Q: The target is the delta subunit of 2-oxoglutarate ferredoxin oxidoreductase from Desulfovibrio: MSAEKKTFTVRVNAERCKACGYCKEMCPKQVYDFGEELNAAGYKYMAVVAMERCIGCRTCMMVCPDFATQVDDND

The starting binder is this nanobody: QLQLVESGGGLVQAGGSMRLSCAASGTSSNYFYGWHRQAPGKQRELVAKIFNGKPAYDDSVKGRFTISRDNTKNTVYLQMNSLKVEDTAVYYCAAFNSYYKYEHYWGQGTQVTVSS

Predicted structure:
Amino acid sequence: MSAEKKTFTVRVNAERCKACGYCKEMCPKQVYDFGEELNAAGYKYMAVVAMERCIGCRTCMMVCPDFATQVDDND
Amino acid sequence: QLQLVESGGGLVQAGGSMRLSCAASGTSSNYFYGWHRQAPGKQRELVAKIFNGKPAYDDSVKGRFTISRDNTKNTVYLQMNSLKVEDTAVYYCAAFNSYYKYEHYWGQGTQVTVSS
């Protein structure tokens, strides 16, 4: 049995995102950047660009005013 | 160097109420606080958060849960009303510093069990 580095899945709810940028600004590992697509409301919603850097702190969930980010534990 | 300790969990009947407490020791200004929960076999989800006295809630708990902060006791509360079996989970207090993005903290969790 070997110990492996814990990893995380990071998701953005595109339709909830209003492109405020707080998750990008506050992420200590630069997991986020603005994407190339607009959602139905016309926002250039946030994309997950470096999921492998995530440390699971969930700061992004706590700063998002629209509850658009989710961090899941992988097993 | 913030330490968070949750308390107030336990067993409660559906429709009942319970208040969770998160005692913060150490420097506590300029922190976002939040309550997350994790049910068996499910992912950890944010249910409520507070910064500068402004609360916000996940839709699943809006109208039933209230987050508040008592700065004199350095304590964050989660008042849970109209509890449902679906609210059964371990509840975690979390905090992060609004200026320094590497400062984030978690409590050890407190179990809430809602029985029908």

Numbering is sequential along each chain rather than by an antibody scheme. How does the nanobody sit?

A: All structures and binding effects here are computed, not measured. The binder gathers His36, Leu46, Lys49, Ala94 and Phe96 around Met62, on a target helix. Its Lys49 also hydrogen-bonds to the backbone of target Met61, Met62 and Cys64. CDR2 covers target Phe67, CDR3 reaches target Met26, and the framework holds the target strand running from Gln70 to Asp73.

Q: What do the binder replacements Ala94→Trp and His104→Leu do?

A: Predicted binding is far weaker. Ala94 originally rests against target Met62 and His104 against target Cys57, but the variant has no reliable placement. Tryptophan may be too large for the alanine's space, though the two effects cannot be separated. The starting design remains the running best.

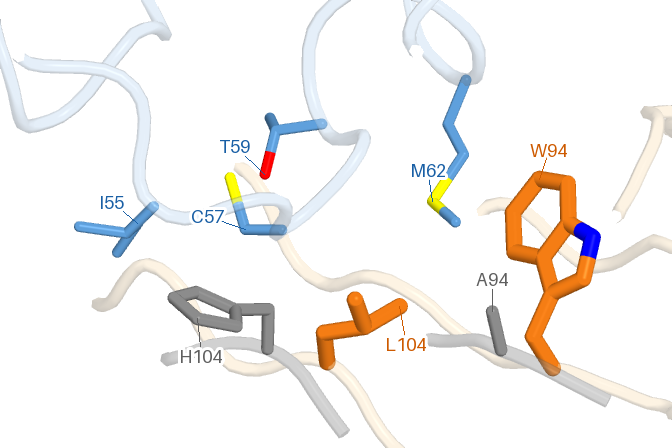
Ala94→Trp and His104→Leu near target Ile55, Cys57, Thr59 and Met62, with old side chains gray, new ones orange and target residues blue. Only one of the repeated predictions is pictured each time, with dashes for its possible hydrogen bonds; a bond that most other predictions lack is treated as absent in the text.

Q: What about Lys101→Glu in CDR3?

A: It is predicted to bind worse and is dropped. Lysine lies against target Met26 and Pro28, whereas glutamate finds no lasting contact. Binder Tyr102 picks up Met26, but Ala94 loses target Met62. Lysine's longer hydrocarbon stem may suit this nonpolar patch better.

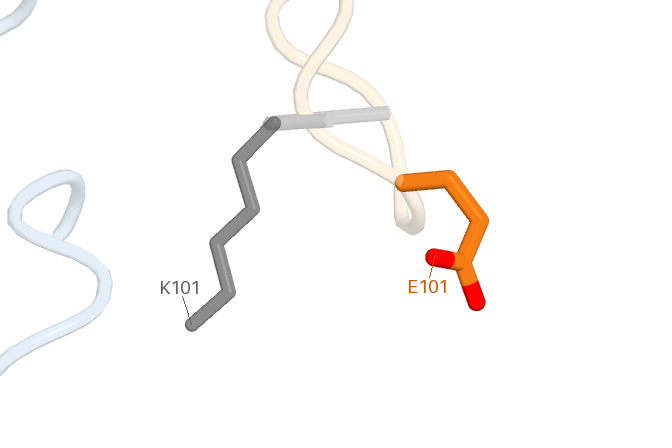
Lys101→Glu, with the old binder laid onto the new pose and no target residue near enough to draw.

Q: And Ala94→Ile with Phe96→Glu?

A: The modelled interaction gets much weaker, so neither is kept. Ala94 touches target Met62, and Phe96 spans target Met26, Thr59, Met62 and Val63; with both replaced, no dependable pose emerges. Burying a charge on that largely hydrophobic surface is probably costly, and crowding at binder position 94 could contribute.

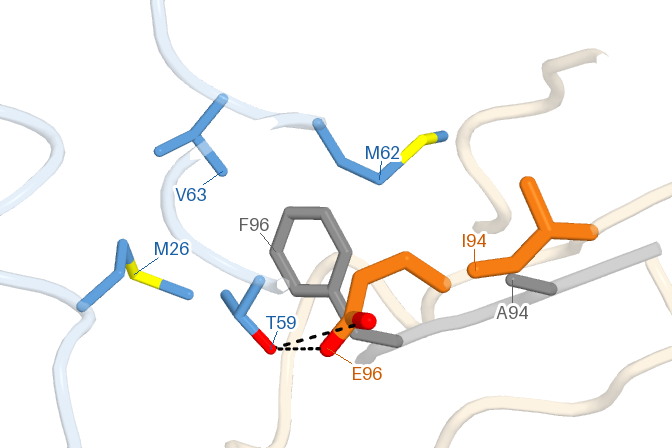
Ala94→Ile and Phe96→Glu beside target Met26, Thr59, Met62 and Val63.

Q: How does Phe32→Ile in CDR1 fare with Asp58→Phe in CDR2?

A: This variant is predicted to bind better and becomes the running best. Phe32 only grazes target Met62, while Ile32 settles against both Met62 and Val63, suggesting that the compact, branched shape fits the helix better. Binder position 58 contacts target Phe67 either way. Several other contacts shift, and this comparison alone cannot divide the credit.

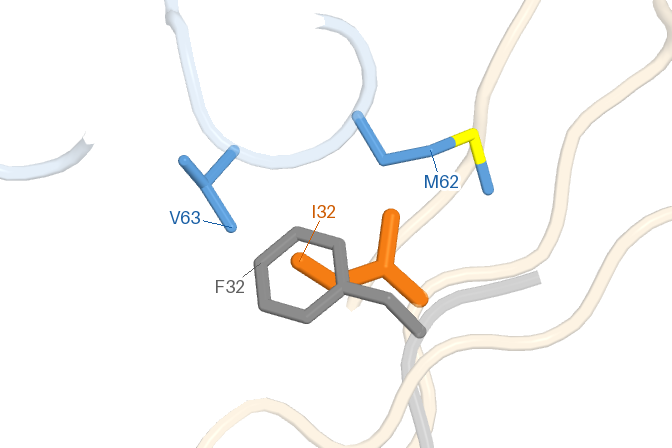
Phe32→Ile with target Met62 and Val63.

Q: What happens with Phe96→Leu on that background?

A: Predicted binding is stronger, and leucine is carried forward. It keeps target Thr59 and Met62 but gives up the ring's contacts with Cys57 and Arg58. Binder His104 now meets that arginine and hydrogen-bonds to the cysteine's backbone, while Ala94 regains target Met62. A smaller hydrophobic residue may let its neighbours seat more closely.

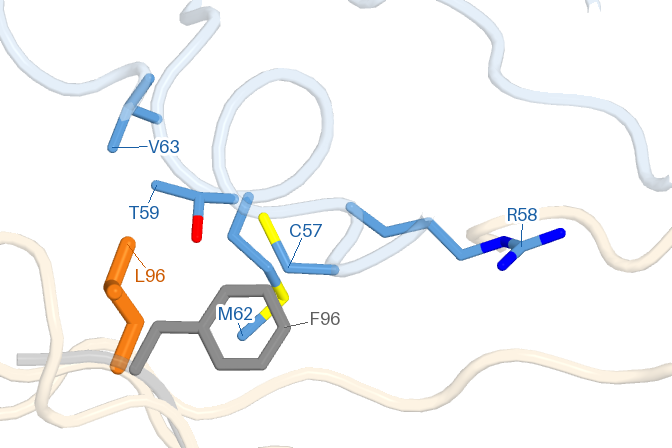
Phe96→Leu among target Cys57, Arg58, Thr59, Met62 and Val63.

Q: What does Tyr102→Arg do?

A: It is predicted to be harmless, without a gain, so tyrosine stays. The ring leans on target Pro28, whereas arginine only skims the target from Glu25 to Pro28. That CDR3 contact seems to contribute little.

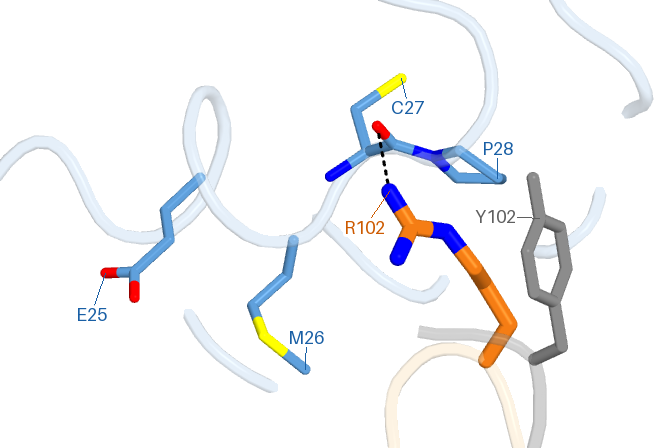
Tyr102→Arg near target Glu25, Met26, Cys27 and Pro28.

Q: And Tyr57→Lys in the binder's CDR2?

A: The variant is predicted to bind far worse and is set aside. Both side chains merely brush target Phe67, so the contacts do not explain the loss. The tyrosine might support the shape of its own loop.

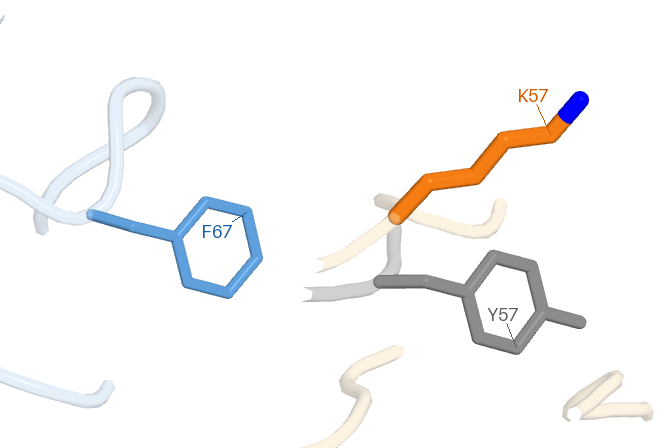
Tyr57→Lys beside target Phe67.

Q: What comes of the reversal Ile32→Phe?

A: It is predicted to diminish binding sharply, so Ile32 stays. Isoleucine's contact with target Val63 gives way to a glancing touch on Met62, and binder His104 loses its backbone hydrogen bond to target Cys57 and its packing against Arg58 and Thr59. This isolates position 32 as important, perhaps because a ring there disturbs how CDR3 sits.

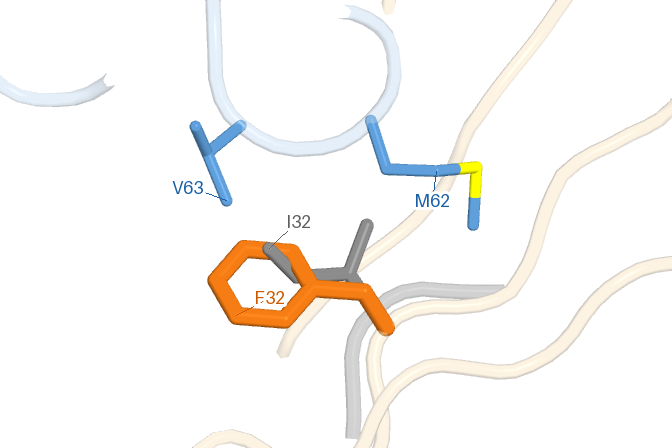
Ile32→Phe with target Met62 and Val63.

Q: How about Tyr57→Asp together with Leu96→Ile?

A: The modelled interaction gets weaker, and the running best stands. Binder position 57 still hardly reaches target Phe67, and isoleucine meets target Thr59 and Met62 as leucine does. However, binder His104 loses its hydrogen bonds to target Cys57 and Thr59. Either the altered branching or the missing tyrosine could be responsible.

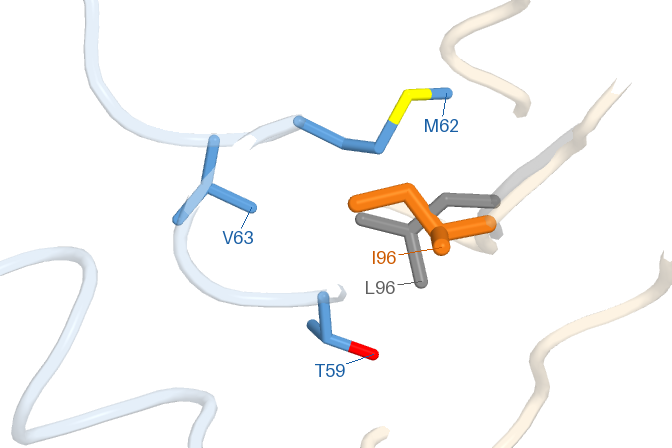
Leu96→Ile against target Thr59, Met62 and Val63.

Q: What is the effect of Gly34→Trp plus Tyr99→Leu?

A: The pair is predicted to be very harmful and is discarded. Gly34 sits at the fringe of target Met62, and Tyr99 at that of target Met26; the variant cannot be placed with confidence. A bulky ring where there was no side chain plausibly obstructs Met62, although neither replacement is seen alone.

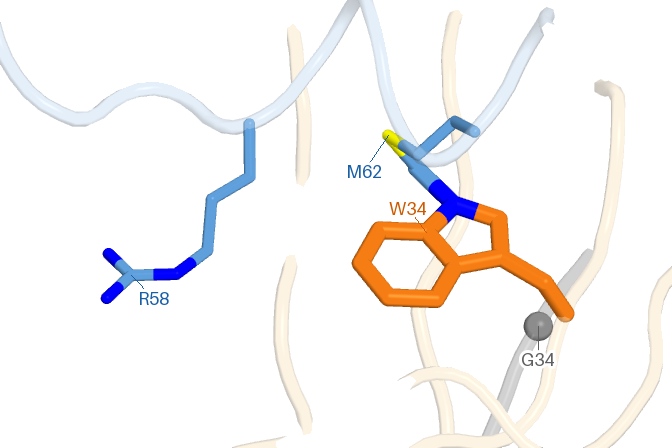
Gly34→Trp near target Arg58 and Met62.

Q: And Ser98→Met in CDR3?

A: Predicted binding is about the same, so serine remains. It scarcely touches target Met26, and methionine makes only marginal contact with Met26 and Val63. Extra hydrophobic length apparently adds little without a snug fit.

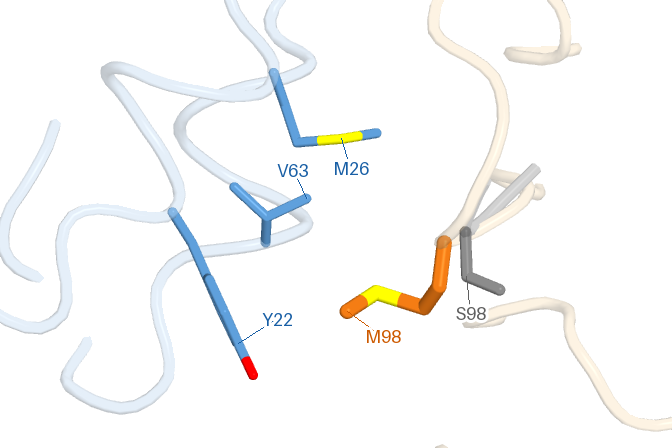
Ser98→Met with target Tyr22, Met26 and Val63.

Q: What about Phe58→Asp with Tyr99→Asp?

A: The modelled interaction is essentially unchanged, and neither is adopted. Either residue at binder position 58 lies against target Phe67, while position 99 loses its faint touch on target Met26. Unless the effects cancel, neither ring matters much here, which fits Ile32 supplying the earlier paired gain.

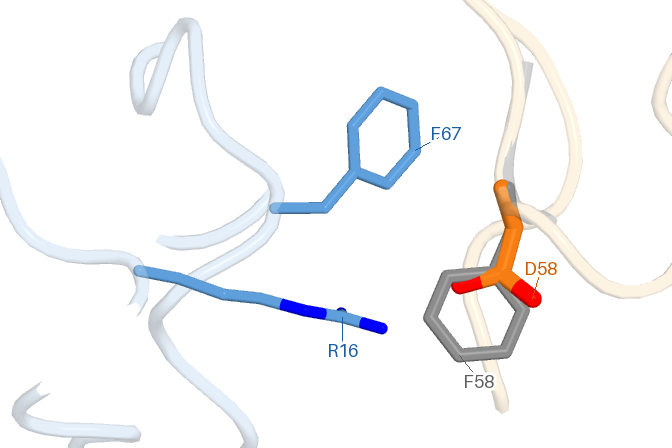
Phe58→Asp near target Arg16 and Phe67.

Q: How does Tyr33→Met in CDR1 turn out?

A: It is predicted to be neutral, and tyrosine is retained. Both residues make only slight contact with target Met62, so the interface seems to ask little of this side chain.

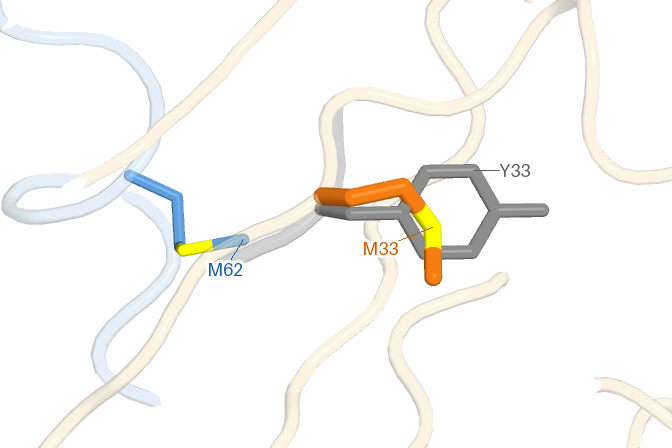
Tyr33→Met beside target Met62.

Q: What follows from Ala56→Leu and His104→Met?

A: Together they are predicted to boost binding, giving a new running best. Leu56 keeps alanine's contact with target Phe67 and extends to Pro65. Met104 gives up histidine's hydrogen bonds to target Cys57 and Thr59, stays against Arg58 and reaches Met62. Binder Phe58 also gains target Arg16. Broader nonpolar contact may outweigh the lost bonds, but each replacement's share is unknown.

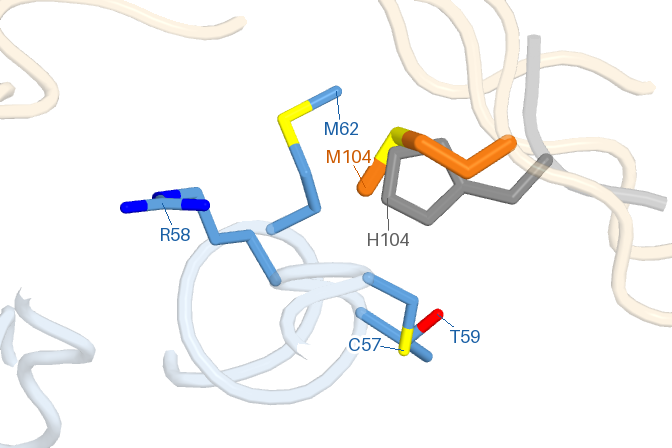
His104→Met among target Cys57, Arg58, Thr59 and Met62.

Q: And Phe58→Asp combined with Met104→His?

A: Predicted binding is weaker, so Phe58 and Met104 stay. Aspartate keeps target Phe67 and forms a salt bridge with target Arg16 in place of the ring's packing. Histidine loses methionine's hold on target Arg58 and Met62, only brushing Cys57 and Thr59. Since aspartate appears tolerated in an earlier variant, position 104 is the likelier cause, though the background differs.

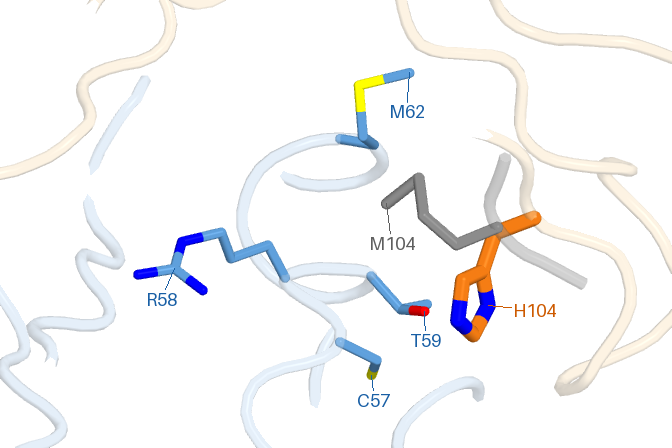
Met104→His with target Cys57, Arg58, Thr59 and Met62.

Q: What does Lys49→Asn do in CDR2?

A: It is predicted to bind much worse and is not kept. Lysine hydrogen-bonds to the backbone of target Met61, Met62 and Cys64 while lying along Met62 and Phe67. Asparagine retains only the bond to Met62. Helix ends expose carbonyl oxygens that suit a positive amine, and a short, neutral amide probably cannot bridge them.

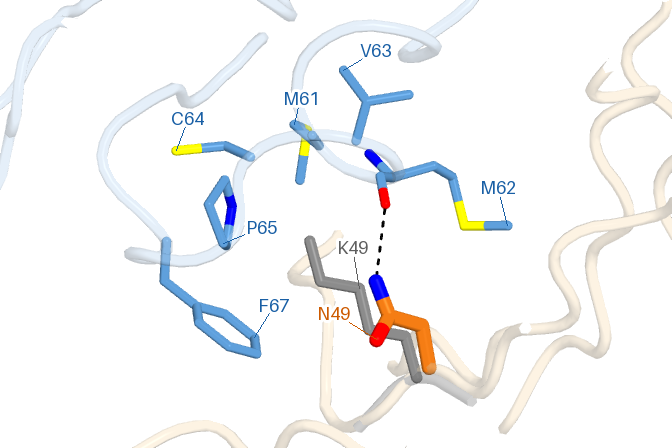
Lys49→Asn near target Met61, Met62, Val63, Cys64, Pro65 and Phe67.

Q: And Lys49→Leu with Tyr102→Phe?

A: The modelled interaction gets far weaker, leaving the running best in place. That design has Lys49 bonded to the target backbone and Tyr102 against target Met26, while the variant finds no convincing pose. Leucine's side chain cannot donate hydrogen bonds, so losing lysine is the probable cause, especially as position 102 tolerates arginine in an earlier variant.

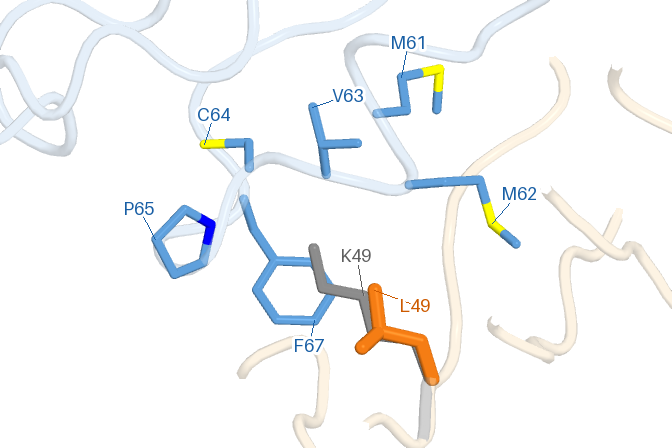
Lys49→Leu, with the variant laid onto the earlier design's pose, near target Met61, Met62, Cys64 and Phe67.

Q: Which design is best overall?

A: The one carrying Phe32→Ile, Ala56→Leu, Asp58→Phe, Phe96→Leu and His104→Met. It is predicted to bind far better than the start, with a confidently modelled interface. Its sequence is: QLQLVESGGGLVQAGGSMRLSCAASGTSSNYIYGWHRQAPGKQRELVAKIFNGKPLYFDSVKGRFTISRDNTKNTVYLQMNSLKVEDTAVYYCAALNSYYKYEMYWGQGTQVTVSS

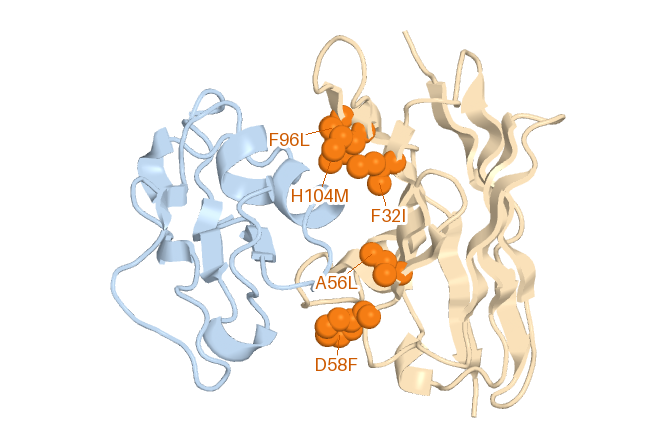
The whole final complex, with the target pale blue, the binder pale orange and side chains that differ from the start as orange spheres.

Q: What does this target want from a binder?

A: The predictions favor a closely fitted, mostly nonpolar surround for target Met62 and Val63, with isoleucine at binder position 32, leucine at 96 and probably methionine at 104. They also favor Lys49 as a long, positive hydrogen-bond donor to the target backbone. Binder Leu46, Leu56 and Phe58 cover target Phe67, though their separate contributions are unproven. Binder Tyr57 and Lys101 are worth keeping, while positions 33, 98 and 102 each tolerate a quite different residue.

The predictions argue against shortening Lys49, putting a charge at binder position 57, or using phenylalanine at 32 or 96. Paired replacements also suggest avoiding bulk at 34 and 94 and an acid at 96. Around this helix, shape appears to matter more than hydrophobic size.